# Mutating a minibinder against an Aspergillus crystallin-domain protein

The target is a beta/gamma crystallin 'Greek key' domain-containing protein from Aspergillus, possibly just one domain of it. Its site combines aromatic and aliphatic side chains with several acidic loop residues.

Target sequence: MRLALSFAASALLVTLTAAAPQAQPAPKVTIYNKGEYKGEQVTFAAKGECKSIAPRIESISIPGKSDVWCQVFNNRECQGEGGRVIVDSVAQFSVEEVYPAVICNVFRD

Starting binder, 74 residues: QKKKKKKKKLKKIKKIYKKRFEKRSPAFKDRVIKKLEKIIENGSFPLENYDDDDDDDDDEKVAMKVLPYIFRNQ

Structure prediction before any mutation:
């Protein structure tokens, strides 16, 4: 009697591990520490992770025809209110725009 | 009246977004507009604080300040 309860629980755990396949990979964004998509670069998926580059982001490349959006931050930890929202590639941030970090996501339904 | 000015300001922001996102799909643009309306109606963004001084020649700055609420708050 007690052995049957353990058997049923094991079957449910196996089913749960297969239930949530990722349908589509998130689009990738590249940030650069020089203007015009030059200098050091960091490429990452738009999954809501804080990404940074030293000394600051000077350009950012966002895939066309994607629903990617990004927000830049004036700190490397992506803390606080954040700066402007970016939905298109930026070839050059102005001298006054000192954003060392960014978070990017896909704008979904 | 503050309610009337709020609706007028909202209409200006909608025009700014329609121009800024004109190359995006109709579904994307509609989603942005619907979320904007929800955020303003629910008071999640205090648009009335930017409406006290109607000489605001920088409606685009306000529109850009609202965008994080649209994209982060589903």
């Amino acid at each position: 009697m007690r052995l049957a309860l353990s058997f049923a629980a094991s079957a449910l755990l196996v089913t749960l591990t297969a239930a949530a396949p990722q349908a589509q990979p998130a689009p990738k964004v590249t940030i650069y520490n020089k203007g015009e998509y030059k200098g050091e670069q960091v490429t990452f998926a738009a999954k809501g992770e804080c990404k940074s580059i030293a000394p600051r982001i000077e350009s950012i490349s966002i895939p066309g025809k994607s629903d990617v959006w990004c927000q830049v931050f004036n700190n490397r930890e992506c803390q606080g209110e954040g700066g402007r929202v970016i939905v298109d590639s930026v070839a050059q941030f102005s001298v006054e725009e000192v954003y060392p970090a960014v978070i990017c996501n896909v704008f979904r339904d | 009246q503050k309610k009337k000015k709020k609706k007028k300001k909202l209409k200006k922001i909608k025009k700014i977004y329609k121009k800024r996102f004109e190359k995006r799909s109709p579904a994307f643009k509609d989603r942005v507009i619907k979320k904007l309306e929800k955020i303003i109606e629910n008071g999640s963004f205090p648009l009335e604080n930017y409406d006290d001084d109607d000489d605001d020649d920088d409606d685009e700055k306000v529109a850009m300040k609202v965008l994080p609420y649209i994209f982060r708050n589903q």

All structures and binding outcomes here come from computation, not measurement.

Initially, the binder's helix 1 puts Phe21 on target Val87, and Arg24 in the following loop reaches target Ser66, Val87 and Asp88. Helix 2 gathers Phe28, Arg31, Val32 and Lys35 around target Phe107. Helix 3 covers the target's strand residues Trp69, Gln71 and Val85.

## 1. P68I+F71L

The P68I+F71L variant is predicted to bind less strongly than the start. In the original helix 3, Pro68 rests on target Gln71 and Val85, and Phe71 on target Trp69, Val85 and Phe107. The variant has no reliable pose, so neither mutation can be singled out.

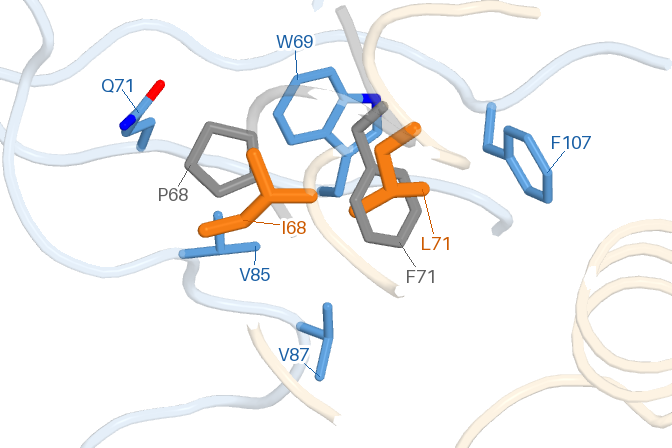
P68I+F71L near target Trp69, Gln71, Val85 and Phe107, with old side chains gray, new ones orange and target residues blue. Here and below, any dashes link polar atoms that lie close in one sampled model; the text follows the consensus of the predictions, so the two can differ.

## 2. F71L

F71L alone looks like a worse binder than the start in the model. Its placement is uncertain, but with the rest of the binder unchanged, leucine may not replace the ring's broad hydrophobic contact.

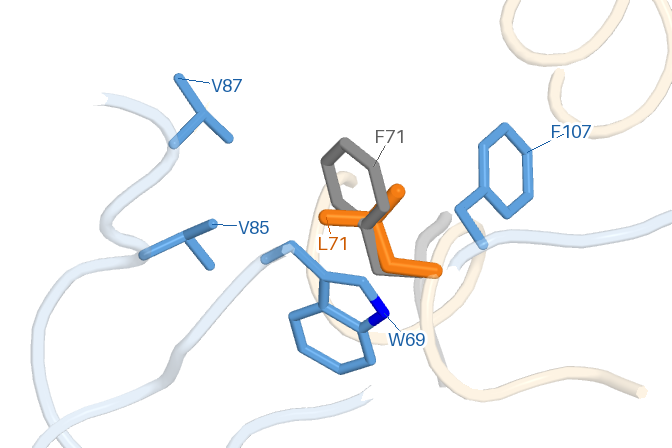
F71L beside target Trp69, Val85, Val87 and Phe107.

## 3. F21Y+R72L

F21Y+R72L is expected to make binding far weaker than at the start. Tyrosine brings a hydroxyl toward hydrophobic target Val87, while leucine cannot keep binder Arg72's hydrogen bond to target Gln71. Without a dependable pose, either could be responsible.

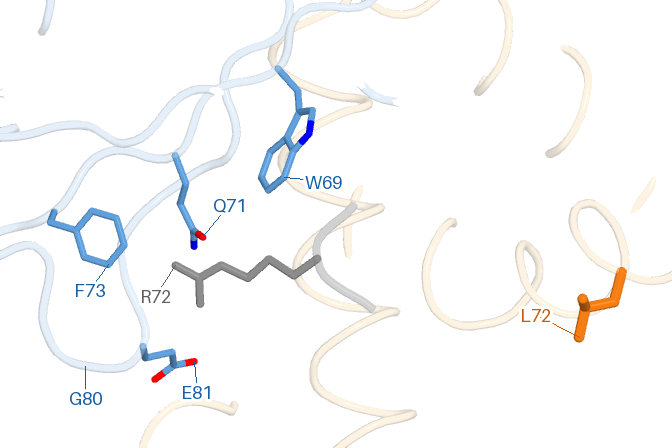
R72L, overlaid on the earlier pose, near target Trp69, Gln71 and Glu81.

## 4. F28Y+R31N

Applied to the starting binder, F28Y+R31N is predicted to be detrimental. Binder Arg31 forms salt bridges with target Asp67 and Asp109, which short, neutral asparagine cannot do. The ring lying against target Asp67 and Phe107 also changes, and no trustworthy pose separates the effects.

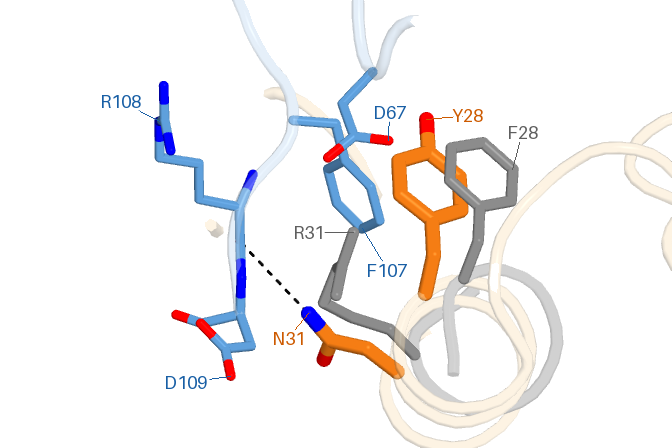
F28Y+R31N with target Asp67, Phe107, Arg108 and Asp109.

## 5. R72Y

Computed binding is weaker for R72Y than for the start. Binder Arg72 lies against target Trp69 and hydrogen-bonds to target Gln71. A rigid ring may fit here less well than a flexible polar chain, though the new contacts are unresolved.

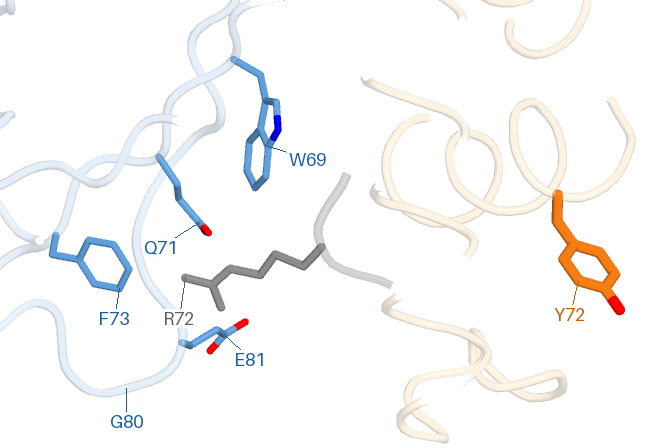
R72Y, overlaid on the earlier pose, near target Trp69, Gln71 and Glu81.

## 6. V32A+F71L

The V32A+F71L variant looks like a better binder in the prediction and becomes the best design so far. Both smaller side chains still touch target Phe107, and binder Leu71 keeps target Trp69 but loses Val85. In the binder's loop, Lys23 and Arg24 gain hydrogen bonds to the backbone of target Lys65 and Pro63, respectively.

Since F71L alone fares worse, V32A makes the difference in this pairing, perhaps by letting the binder settle differently around target Phe107.

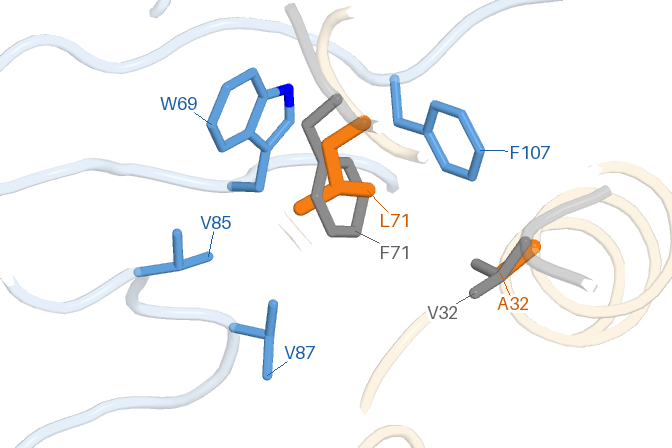
V32A+F71L with target Trp69, Val85, Val87 and Phe107.

## 7. R24W+R72M

By prediction, R24W+R72M may render the binder far less potent than the best design so far. Binder Arg24 hydrogen-bonds to target Pro63, Ser66 and Val87 and pairs with target Asp88, a network tryptophan is unlikely to reproduce. Methionine also replaces a side chain lying on target Trp69, and no clear pose emerges.

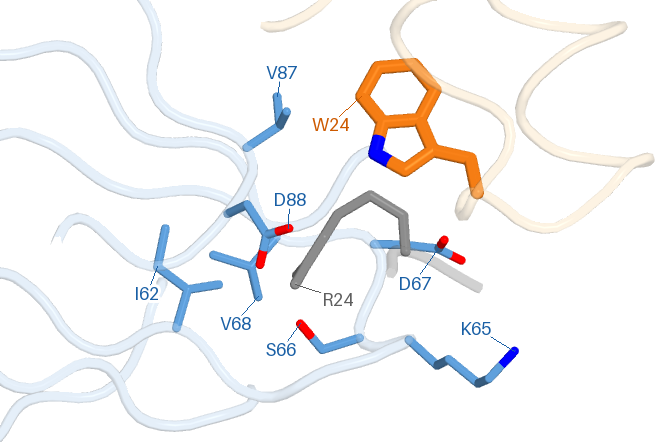
R24W near target Ser66, Val68, Val87 and Asp88.

## 8. F21L

F21L is predicted to benefit binding and is carried forward. Leucine keeps helix 1 against target Val87. Binder Arg24 trades its salt bridge with target Asp88 for a hydrogen bond to the backbone of target Val68, and binder Phe28 reaches target Trp69. The smaller hydrophobe plausibly lets the neighboring loop seat better.

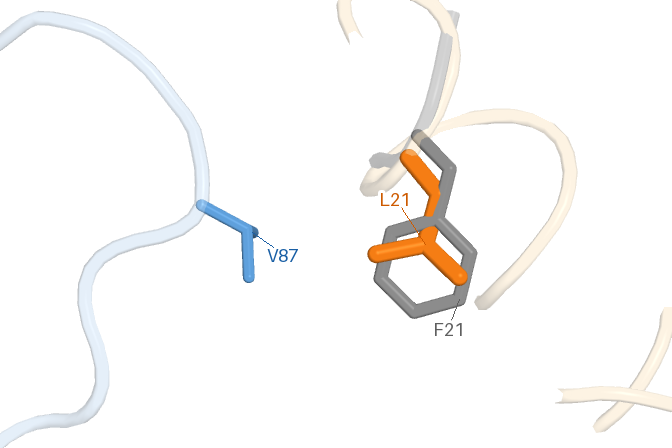
F21L beside target Val87.

## 9. F28W

The F28W variant is modelled as binding far less strongly than the best design so far. Tryptophan still meets target Asp67 and Phe107 but loses target Trp69, while binder Arg24 pairs with target Asp88 again. The larger ring may nudge helix 2 out of position.

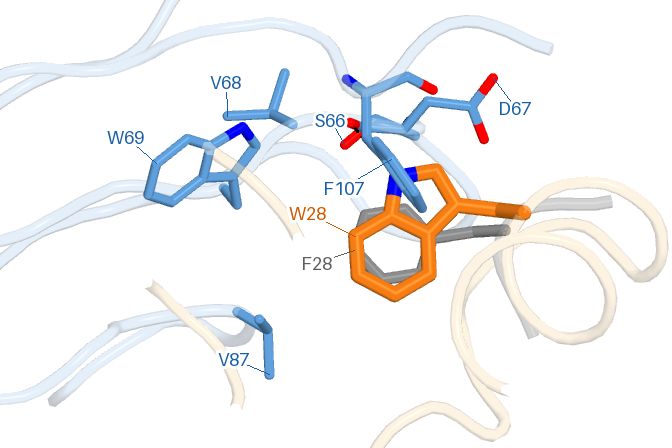
F28W among target Asp67, Trp69, Val87 and Phe107.

## 10. L21F+L71F

Restoring both phenylalanines with L21F+L71F looks far worse for predicted binding. Binder Phe71 adds contacts with target Val85 and Val87, but binder Arg24 and Ser25 lose hydrogen bonds to the backbone of target Val68 and Ser66. Binder Arg20 also approaches the like-charged target Arg84. Together, the rings seem to gain packing at the loop's expense.

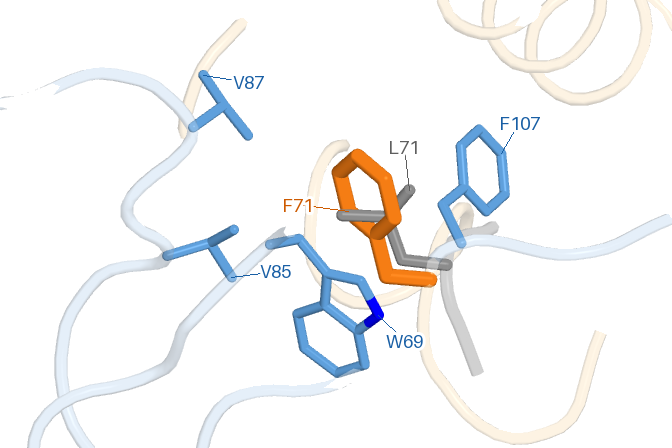
L71F with target Trp69, Val85, Val87 and Phe107.

## 11. L21Q+R72E

L21Q+R72E is expected to leave the binder far less potent. Glutamine puts a polar group at the hydrophobic contact with target Val87, and glutamate reverses the charge beside target Trp69. Either might suit this partly greasy, partly acidic site poorly, but the variant cannot be placed reliably.

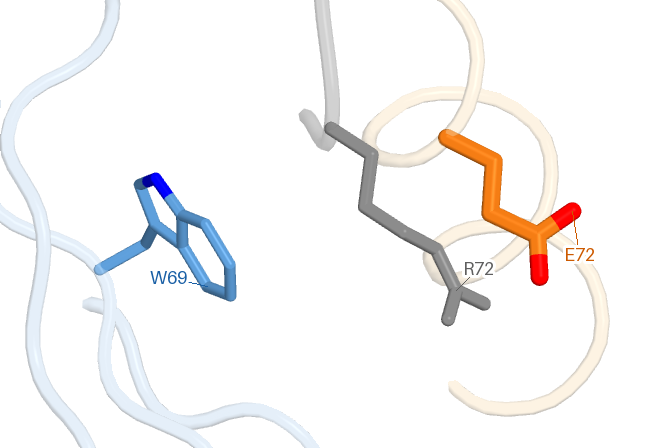
R72E beside target Trp69.

## 12. A32I+I39V

Applied to the best design so far, A32I+I39V is predicted to be strongly detrimental. Isoleucine presses on target Phe107 where alanine only grazes it, while binder Arg24 loses target Val68 and binder Phe28 loses target Trp69. Binder position 39 has no lasting target contact, so bulk at 32 is the likelier cause, although an effect on the fold remains possible.

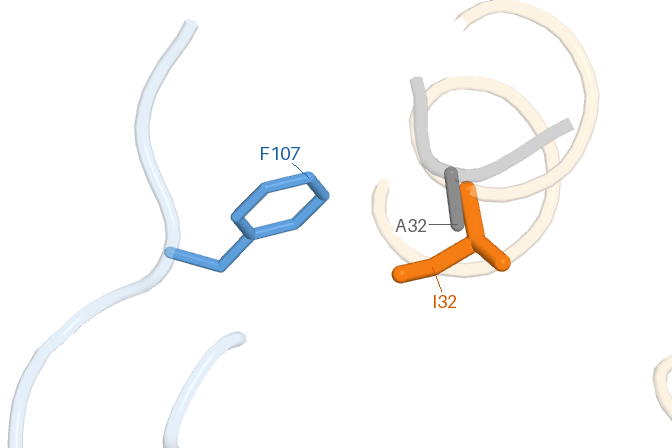
A32I beside target Phe107.

## 13. A27S+K34R

The A27S+K34R variant is computed to bind more strongly, and both mutations are kept. Neither helix 2 position has a steady target contact beforehand. Binder Ser27 still has none, but Arg34 forms a salt bridge with target Asp109. Arginine's reach and broad charged tip could explain the gain, though the mutations are not tested separately.

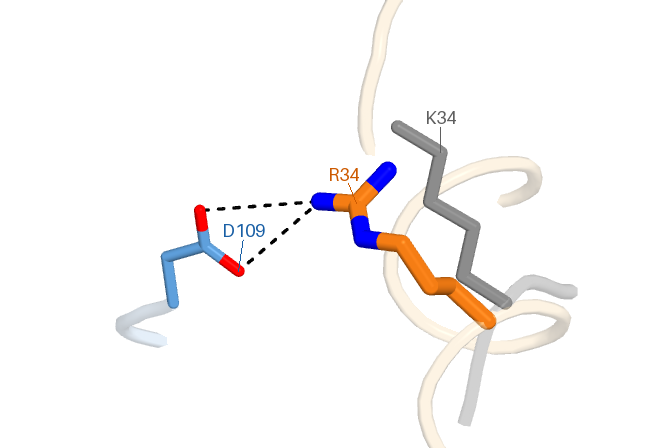
K34R beside target Asp109.

## 14. R20K+K23G

In the model, R20K+K23G looks neither better nor worse than the best design so far, which stays unchanged. Binder position 20 only skims the target with either residue. Glycine gives up binder Lys23's packing and salt bridge with target Asp88 but keeps the backbone hydrogen bond to target Lys65, suggesting the side chain is dispensable here.

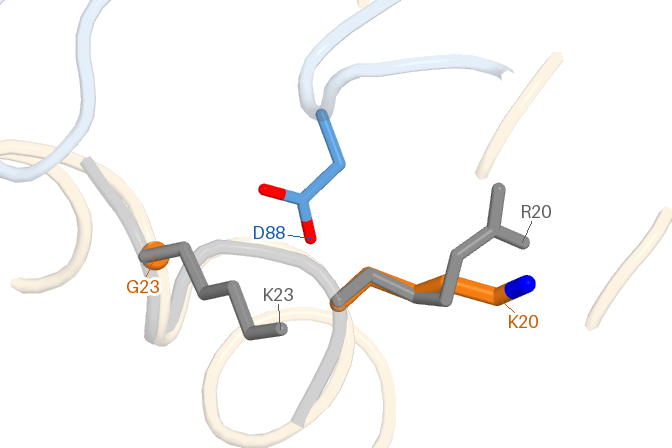
R20K+K23G near target Asp88.

## 15. S25N

S25N is predicted to render the binder far less potent. In its loop, Ser25 pairs backbone to backbone with target Ser66 and hydrogen-bonds to target Asp67. Asparagine still bonds to the Ser66 backbone but loses Asp67, and binder Lys23 loses its hold on target Lys65 and Asp88. The longer side chain probably disturbs the fit between the loops.

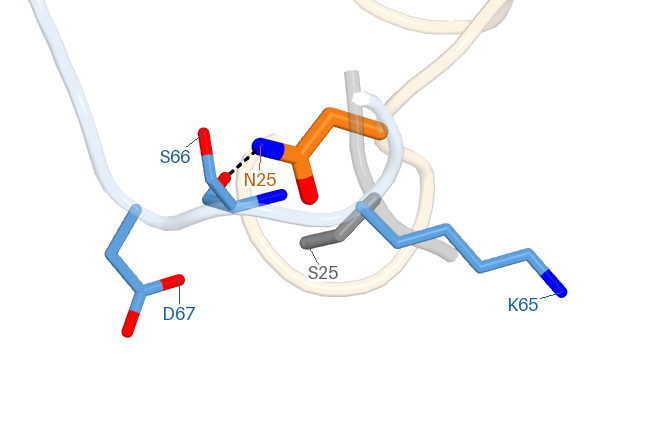
S25N, with the old binder overlaid on the new pose, near target Lys65, Ser66 and Asp67.

## 16. R72Q

R72Q is predicted to be neutral for binding and is not kept. Glutamine stays against target Trp69 without the hydrogen bond to target Gln71, so neither that bond nor the positive charge appears essential in this design.

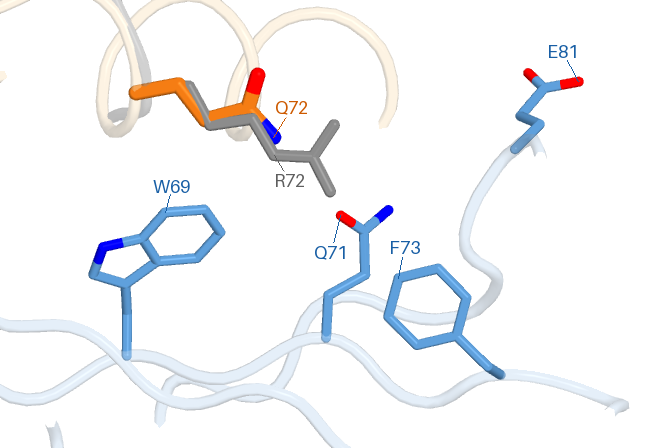
R72Q near target Trp69, Gln71, Phe73 and Glu81.

## 17. K35R

The K35R variant is expected to bind about as strongly as the best design so far, so lysine stays. Arginine preserves the helix 2 contact with target Phe107 and adds hydrogen bonds to the backbone of target Arg108 and Asp109. The contacts do not explain why these bring no gain.

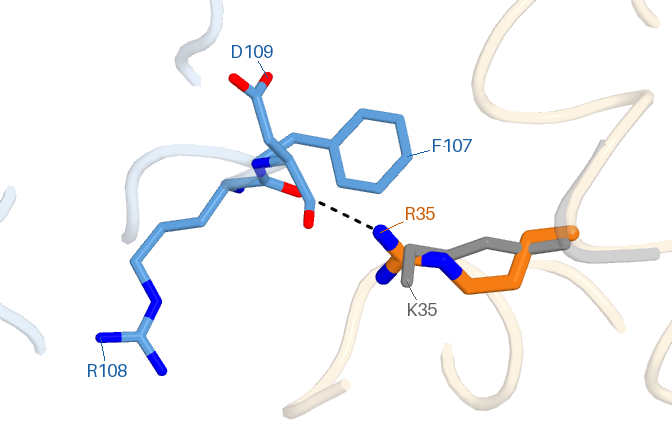
K35R with target Phe107, Arg108 and Asp109.

## 18. R24G+R72P

The R24G+R72P variant looks like a far worse binder in the prediction. Glycine removes the side chain of a loop residue that bonds to target Pro63, Ser66, Val68 and Val87, while proline may distort helix 3 beside target Trp69. No credible pose shows which matters more.

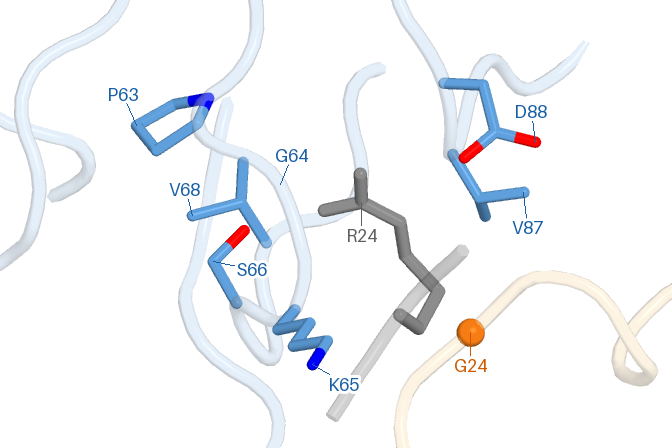
R24G near target Pro63, Ser66, Val68, Val87 and Asp88.

## The final design and what the target wants

The overall best is the trial 13 design, carrying F21L+A27S+V32A+K34R+F71L. Its interface is confidently modelled, and its predicted binding is far better than the start's.

Final sequence: QKKKKKKKKLKKIKKIYKKRLEKRSPSFKDRAIRKLEKIIENGSFPLENYDDDDDDDDDEKVAMKVLPYILRNQ

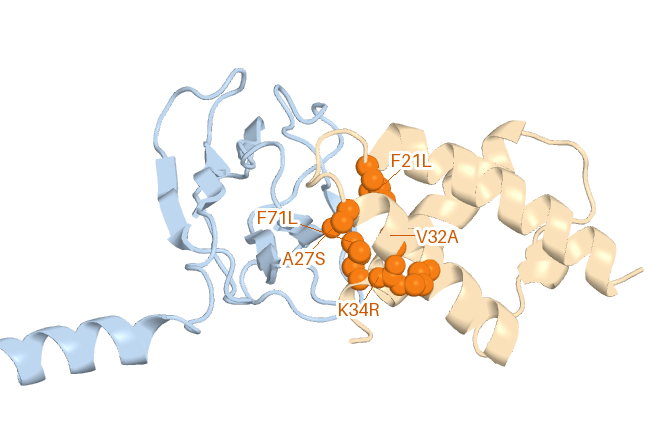
The final complex, with the target pale blue, the binder pale orange and side chains that differ from the start as orange spheres.

The predictions favor modest hydrophobes on the binder: Leu21 on target Val87, Ala32 on target Phe107, and Leu71 on target Trp69 and Phe107, the last only when paired with Ala32. At binder position 28, they prefer phenylalanine to tryptophan.

They also favor a closely fitted binder loop, with Arg24 bonding to target backbone and small, polar Ser25 meeting target Ser66 and Asp67. On helix 2, Arg31 and Arg34 complement target Asp67 and Asp109, although these three arginines are only ever changed alongside other residues. The binder tolerates Lys20 with Gly23, as well as Arg35 or Gln72.

The changes to avoid, on these predictions, are extra bulk at binder positions 21, 25, 28 and probably 32, tyrosine at 72, and probably the loss of Arg24 or Arg31. Added packing appears to be a poor trade when it costs the loop its hydrogen bonds.